# Changing a minibinder against the ascorbate-specific PTS system EIIA component

The starting design was an 85-residue minibinder that set its first helix, its strands and some loop residues against the ascorbate-specific PTS system EIIA component. None of these binders was made or assayed, so every structure and outcome is a computed prediction.

Target sequence: MIRDWLTPDKIKVINSIDSWENAVRLAAEPLLMQGYIAGSYIEAILQSHKELGPYYVLAPGLAMPHARPEQGVLRNGLSLLHIKEGVSFGSEENDPIYVVIMLCARSGNEHITMIGELAEIFSDQQKLHRLLNADDSKAIQAVID

Starting binder: SERIVEKLRRAARQLREIGEAFIIAKADRDMSEEEAVEIVEDFVKEIYGDDVEIDSTVLPINNPSSSGYLVITPERDIYVLIIFE

Predicted complex (target, then binder):
């Protein structure tokens, strides 16, 4: 279940943030502090964004930062940052971004299961709408069960 | 279909430079599982060459508001979520 990865300590809700860089760093913070990723994983994401643009912006309002696991994934995990006012990631079609889901996963069946459960949320228009417009972490937890 | 192919091609630079991608593409019509796999595998071959070995995993997506397929290629971390509304 997605809620087994997105425990309450992995969910943050803030009103605003001043840059996409700070959004990525803040989204990653629970995973970094709890030993799911090394700082090199975050720096890899930031560097790739600077070079290629916002490659991990998936849909209107939704970003899922990720990099190759050898760049610093230690354990499989998810975190979610919700930004009520949104922030520009530089995506012409999809800005502003309200939900940043940090994905860190090593290869394997658990990785496929995690992606499949995320895909079910992302494909459900009503759930995605509720997630993007959430007012607090309780509303986010209700979307993910 | 043309929308999915266009969405995938926008990700080509990302795949060439990073070697991984998660892509959400909305389809304007239903398709079979086999067609979804073929679209994704054809794109992977376009990037990595016709000789690349591809063994796709497909997960059907069904929920009250939409259906689709999640196509996963084991060669790279390439994940394509195709949604039918």
């Amino acid at each position: 279940m997605i809620r087994d990865w997105l425990t309450p300590d992995k969910i943050k809700v803030i009103n605003s943030i001043d840059s996409w860089e700070n959004a990525v760093r803040l989204a990653a913070e629970p995973l970094l502090m709890q030993g799911y990723i090394a700082g090199s994983y975050i720096e890899a994401i930031l560097q790739s964004h600077k070079e290629l643009g916002p490659y991990y912006v998936l849909a209107p309002g939704l970003a899922m930062p990720h990099a190759r696991p050898e760049q610093g994934v230690l354990r499989n995990g998810l975190s979610l940052l919700h930004i009520k006012e949104g922030v520009s990631f530089g995506s012409e079609e999809n800005d502003p971004i309200y939900v940043v889901i940090m994905l860190c996963a090593r290869s394997g069946n658990e990785h496929i299961t995690m992606i499949g459960e995320l895909a079910e949320i992302f494909s459900d228009q009503q759930k995605l709408h509720r997630l993007l417009n959430a007012d607090d972490s309780k509303a986010i937890q209700a979307v993910i069960d | 279909s043309e929308r999915i192919v266009e969405k995938l091609r926008r990700a080509a630079r990302q795949l060439r430079e990073i070697g991984e991608a998660f892509i959400i593409a909305k389809a304007d019509r239903d398709m079979s599982e086999e067609e979804a796999v073929e679209i994704v595998e054809d794109f992977v071959k376009e990037i990595y060459g016709d000789d690349v070995e591809i063994d796709s995993t497909v997960l059907p997506i069904n929920n009250p508001s939409s259906s689709g397929y999640l196509v996963i290629t084991p060669e790279r971390d390439i994940y394509v979520l195709i949604i039918f509304e």

The binder's first helix lay along target Ser48, Leu52 and Tyr55, with binder Arg10 forming a salt bridge to target Glu93. In the following loop, binder Glu20 met target His66, Ala67 and Arg68. The strands covered a largely nonpolar target surface that included Leu58, Met64, Ile112, Ile115, Ala119 and Phe122, and polar binder residues made hydrogen bonds to the target's stretch from Ser123 to Gln125.

Each step made one change to the incumbent, meaning the best design so far, and was judged against it.

## Step 1: I18Q

I18Q, in the first helix, made the modelled interaction weaker and was dropped. Ile18 had rested against target Ser48, Leu52 and Tyr55. Glutamine still met the latter two, hydrogen-bonded to Ser48 and kept the backbone bond to target Arg68, but binder Glu20 lost contact with target His66. The new bond probably did not repay the cost of placing an amide against nonpolar side chains.

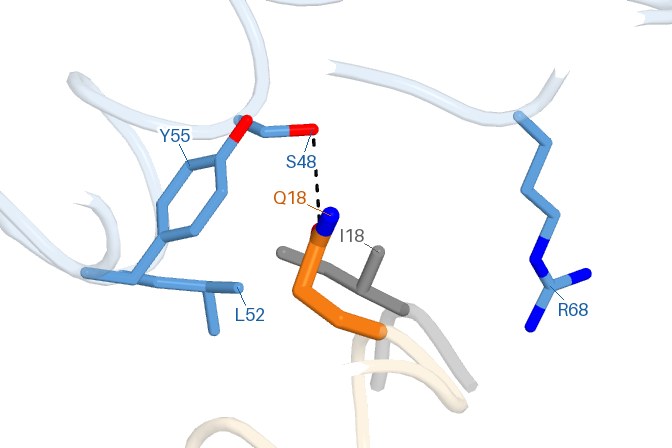
I18Q, with the old side chain in gray, the new one in orange, and target Ser48, Leu52, Tyr55 and Arg68 in blue. In every panel, a dashed line is a polar contact in that particular model; the text goes by what most predictions agree on, which may be fewer bonds.

## Step 2: E17S

E17S was predicted to be harmless, though no improvement, so Glu17 stayed. Both residues touched target Leu52 from the first helix, suggesting that this contact needed neither a charge nor a long side chain.

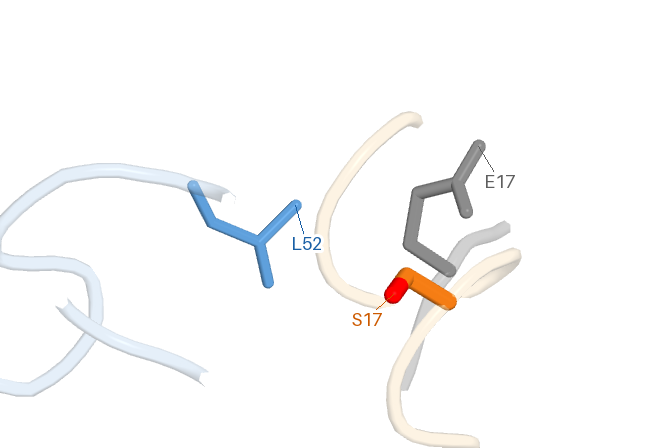
E17S beside target Leu52.

## Step 3: E20F

With E20F, in the loop after the first helix, the modelled interaction got stronger, and this design became the incumbent. Glutamate had lain against target His66, Ala67 and Arg68, hydrogen-bonding to the Arg68 backbone. Phenylalanine kept His66 and traded the rest for target Met64, Leu103, His111 and Ile115, while binder Leu70 lost its contact with Ile115.

The likely explanation is that an aromatic ring suited this group of hydrophobic side chains and histidine rings, and that burying it outweighed the lost hydrogen bond.

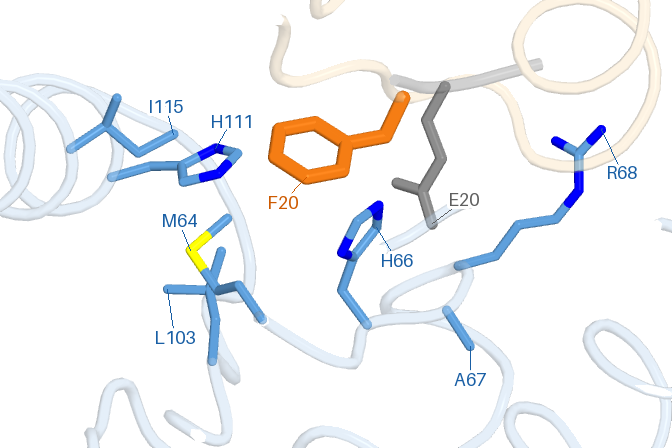
E20F among target Met64, His66, Ala67, Arg68, Leu103, His111 and Ile115.

## Step 4: I61T

I61T, in the second strand, was predicted to be very harmful and was discarded. Isoleucine and threonine both only grazed target Glu120 and Ser123, so direct contacts did not explain the size of the effect. Nearby, binder Asn63 came away from target Asp124, and binder Ser66 lost its hydrogen bond to the target's Ser123 backbone. Isoleucine may have helped position this edge of the binder.

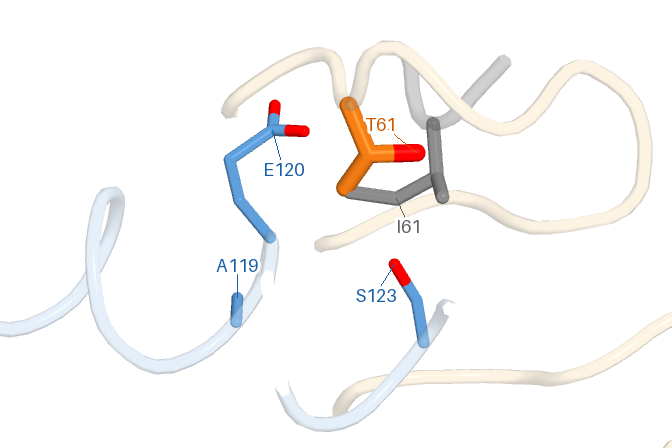
I61T near target Ala119, Glu120 and Ser123.

## Step 5: F22E

F22E left the modelled interaction about as strong as before, and the incumbent kept Phe22. From the first strand, the ring had contacted target Leu58, Met64, Ile115 and Phe122. Glutamate instead met Met64 and hydrogen-bonded to target His66.

The adjoining loop also changed partners. Binder Gly19 gained a backbone hydrogen bond to target Arg68, and binder Phe20 exchanged target Leu103, His111 and Ile115 for Tyr55 and Ala67. This alternative arrangement may have offset the lost hydrophobic contact.

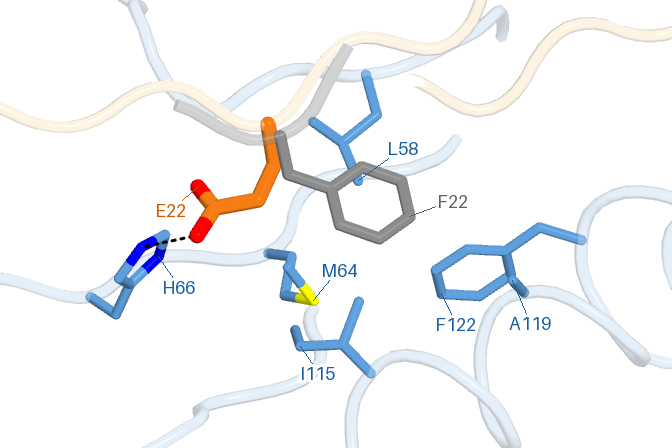
F22E with target Leu58, Met64, His66, Ile115, Ala119 and Phe122.

## Step 6: I72D

The modelled interaction got weaker with I72D, in the third strand, so isoleucine was retained. Ile72 had leaned on target Ile112, whereas aspartate found no lasting partner. Binder Phe20 also lost target Ile115, and new contacts from binder Lys7, Gln14 and Ile61 did not make up the difference. A carboxylate was probably a poor match for this hydrophobic side of the target helix.

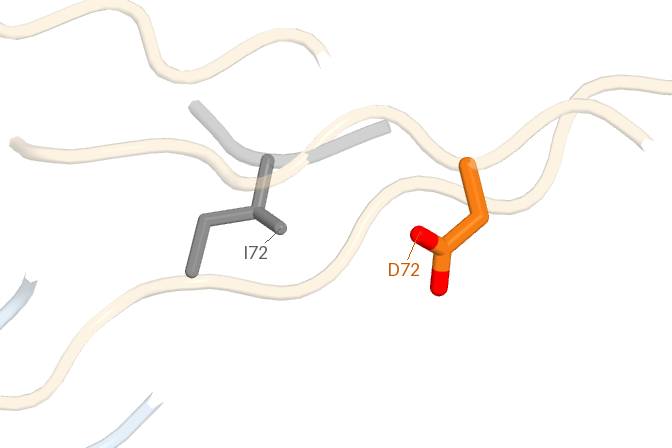
I72D, with the old binder laid onto the new pose and no target residue close enough to be drawn.

## Step 7: R10K

R10K made no real difference to predicted binding and was not adopted. Lysine preserved the salt bridge from the first helix to target Glu93, so either long, positive side chain appeared to serve.

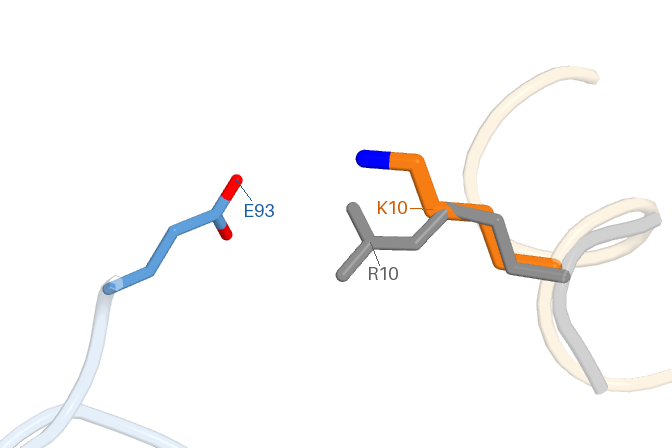
R10K opposite target Glu93.

## Step 8: R13A

Trimming a first-helix side chain with R13A was predicted to be harmless, and the incumbent stood. Arginine had lain against target Leu52, which alanine hardly reached, and binder Ser65 gained a hydrogen bond to target Asp124. Either the arginine contact was worth little or that gain balanced its loss.

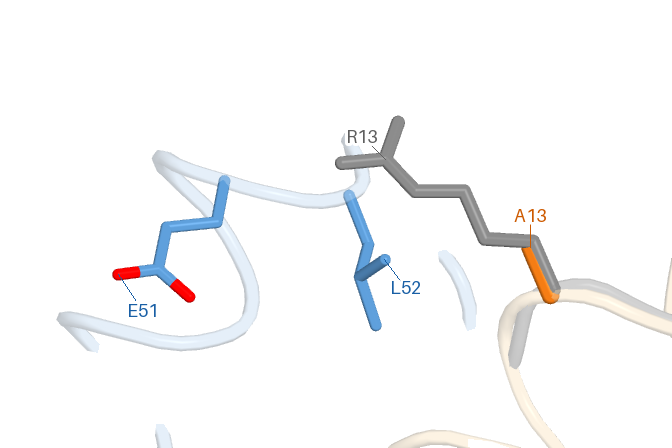
R13A beside target Glu51 and Leu52.

## Step 9: K26Q

K26Q, in the first strand, was neutral in the prediction and was not carried forward. Neither lysine nor glutamine held a consistent contact with the target, which probably explains why removing the charge mattered so little.

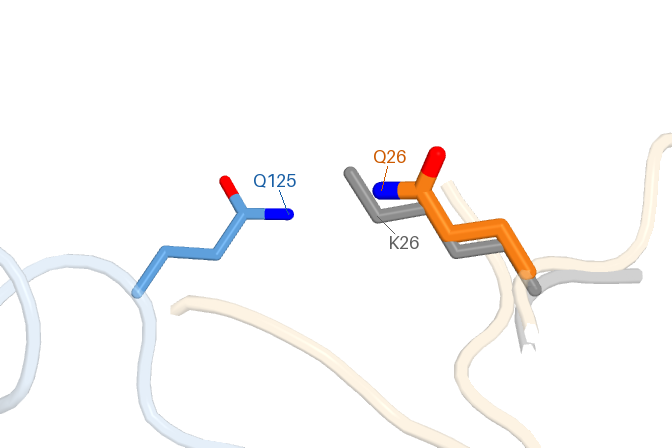
K26Q with target Gln125.

## Step 10: Y79F

Y79F, in the fourth strand, was predicted to be helpful and joined E20F in the incumbent. Tyr79 had hydrogen-bonded to target His111 in the starting design, but by now it simply rested against His111 and Ile115. Phenylalanine contacted target Ile112 and Ile115, and binder Arg16 gained a backbone hydrogen bond to target Arg68. Removing a hydroxyl that no longer bonded to the target plausibly let the ring sit more comfortably against the isoleucines.

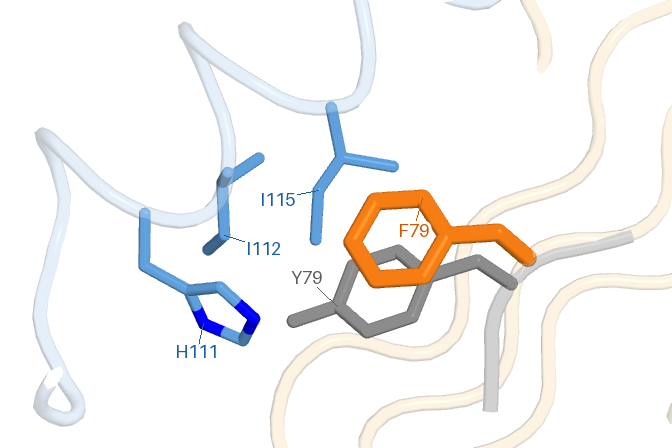
Y79F against target His111, Ile112 and Ile115.

## Step 11: I83V

I83V, further along the fourth strand, weakened the modelled interaction and was rejected. Valine touched target Ser123 just as isoleucine had, but binder Phe20 lost target Met64, and binder Arg76 replaced Phe79 against target Ile112. The shorter side chain may have altered how the sheet was seated.

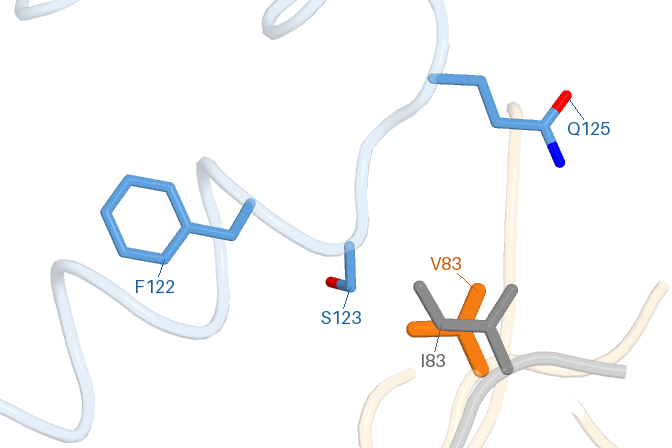
I83V near target Phe122, Ser123 and Gln125.

## Step 12: D77N

Predicted binding was essentially unchanged by D77N, so Asp77 remained. This fourth-strand position only brushed target His111 as either the acid or the amide, and its charge seemed unimportant.

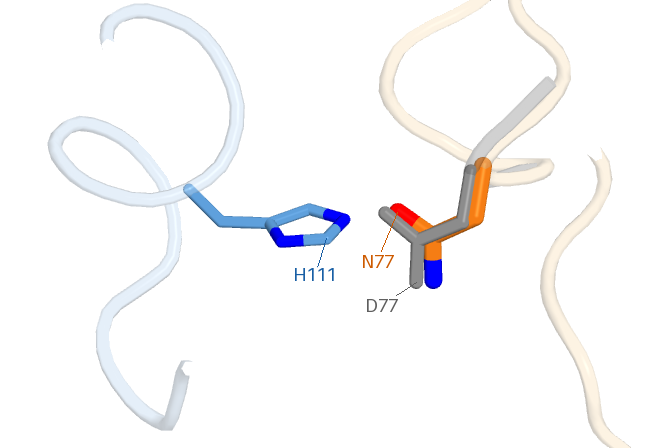
D77N beside target His111.

## Step 13: I61T

I61T, now applied to the incumbent carrying Phe79, made the modelled interaction much weaker and was again discarded. Here isoleucine contacted target Ser123, while threonine met target Ala119. Binder Arg16 lost its backbone bond to target Arg68, and binder Ile18 and Phe20 lost target Ala67 and Met64, respectively. Binder Lys7 and Asn62 gained hydrogen bonds, but binder Glu2 came near the like-charged target Glu93.

Both attempts at this change disturbed contacts at other positions, which suggests that Ile61 supported the overall fit.

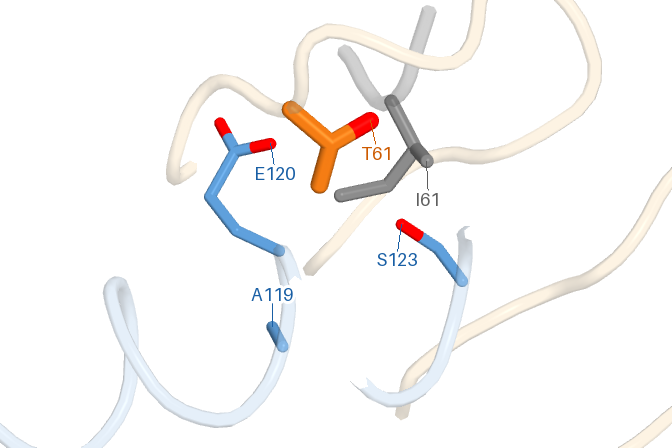
I61T with target Ala119, Glu120 and Ser123, the old binder laid onto the new pose.

## Step 14: Q14L

Q14L, in the first helix, was predicted to be very harmful, and glutamine stayed. Both side chains lay against target Tyr55, so that contact did not explain the result. Binder Ile18 gained a backbone bond to target Arg68 but lost Ala67, while binder Phe20 and Leu81 lost target Met64 and Phe122, respectively. Branched, nonpolar leucine may have fitted poorly where the slimmer amide had sat.

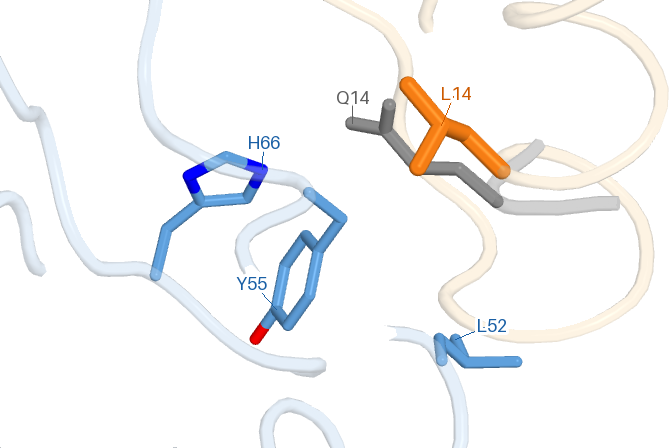
Q14L among target Leu52, Tyr55 and His66.

## Step 15: R10N

R10N gave a weaker modelled interaction and was set aside. The salt bridge to target Glu93 disappeared, and asparagine made no sustained contact in its place. Since lysine had been tolerated, this helix position apparently needed a positive charge with enough reach.

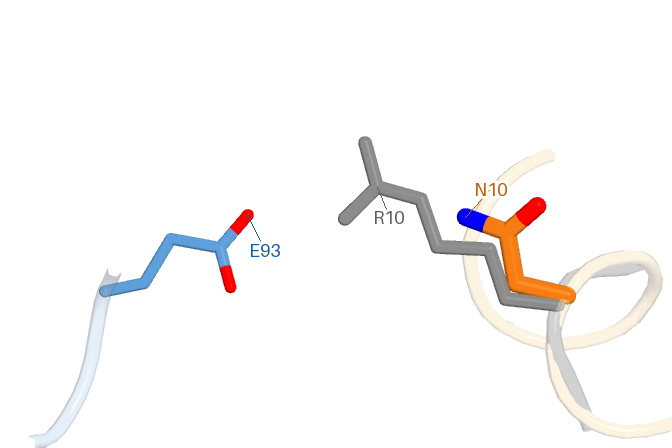
R10N opposite target Glu93.

## Step 16: I24V

I24V, in the first strand, was predicted to be harmful and was not kept. Isoleucine had spanned target Leu58 and Phe122, whereas valine reached only Leu58. Being one carbon smaller probably left this hydrophobic patch underfilled.

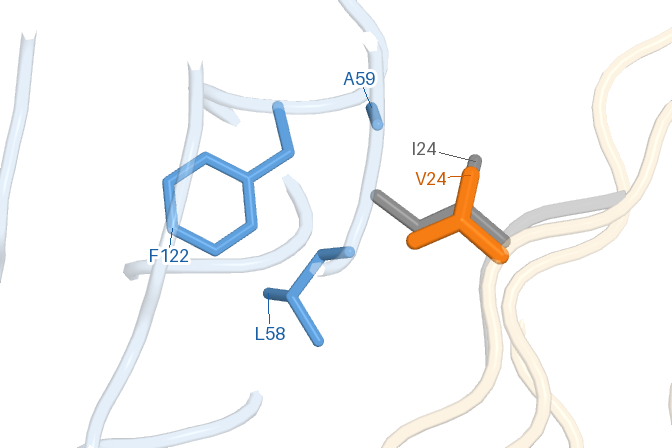
I24V with target Leu58, Ala59 and Phe122.

## The final design and what the target favored

The best design carried E20F and Y79F. It was predicted to bind better than the start, with a confidently modelled interface.

Final binder: SERIVEKLRRAARQLREIGFAFIIAKADRDMSEEEAVEIVEDFVKEIYGDDVEIDSTVLPINNPSSSGYLVITPERDIFVLIIFE

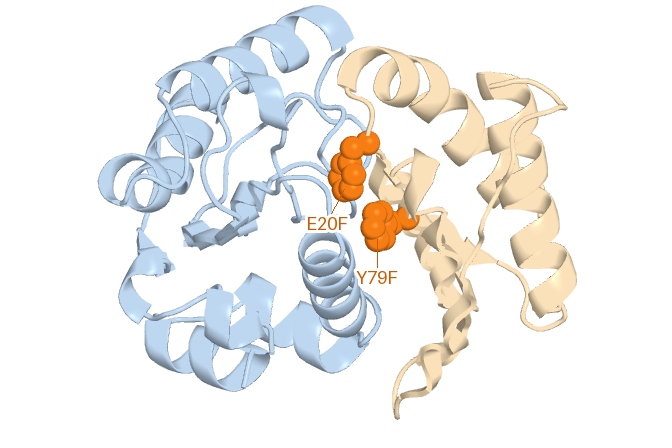
The final complex, with the target in pale blue, the binder in pale orange, and the E20F and Y79F side chains as orange spheres.

The predictions favored close hydrophobic coverage of the target's nonpolar surface. That meant phenylalanine at binder position 20, reaching target Met64, Leu103 and Ile115, and at position 79, against target Ile112 and Ile115. Binder Phe22 and Leu81 extended the coverage, although position 22 tolerated glutamate and position 81 was never varied. Isoleucine was preferred to valine at binder positions 24 and 83, and to the polar replacements tried at 18, 72 and especially 61.

Along the binder's first helix, the predictions favored arginine or lysine at position 10 to pair with target Glu93, and glutamine over leucine at position 14 beside target Tyr55. Binder positions 13, 17, 26 and 77 accepted the changes tried without gain.

By these predictions, the changes to avoid were shrinking those isoleucines or making them polar, removing the positive partner of target Glu93, and adding hydrophobicity on the assumption that it would help anywhere.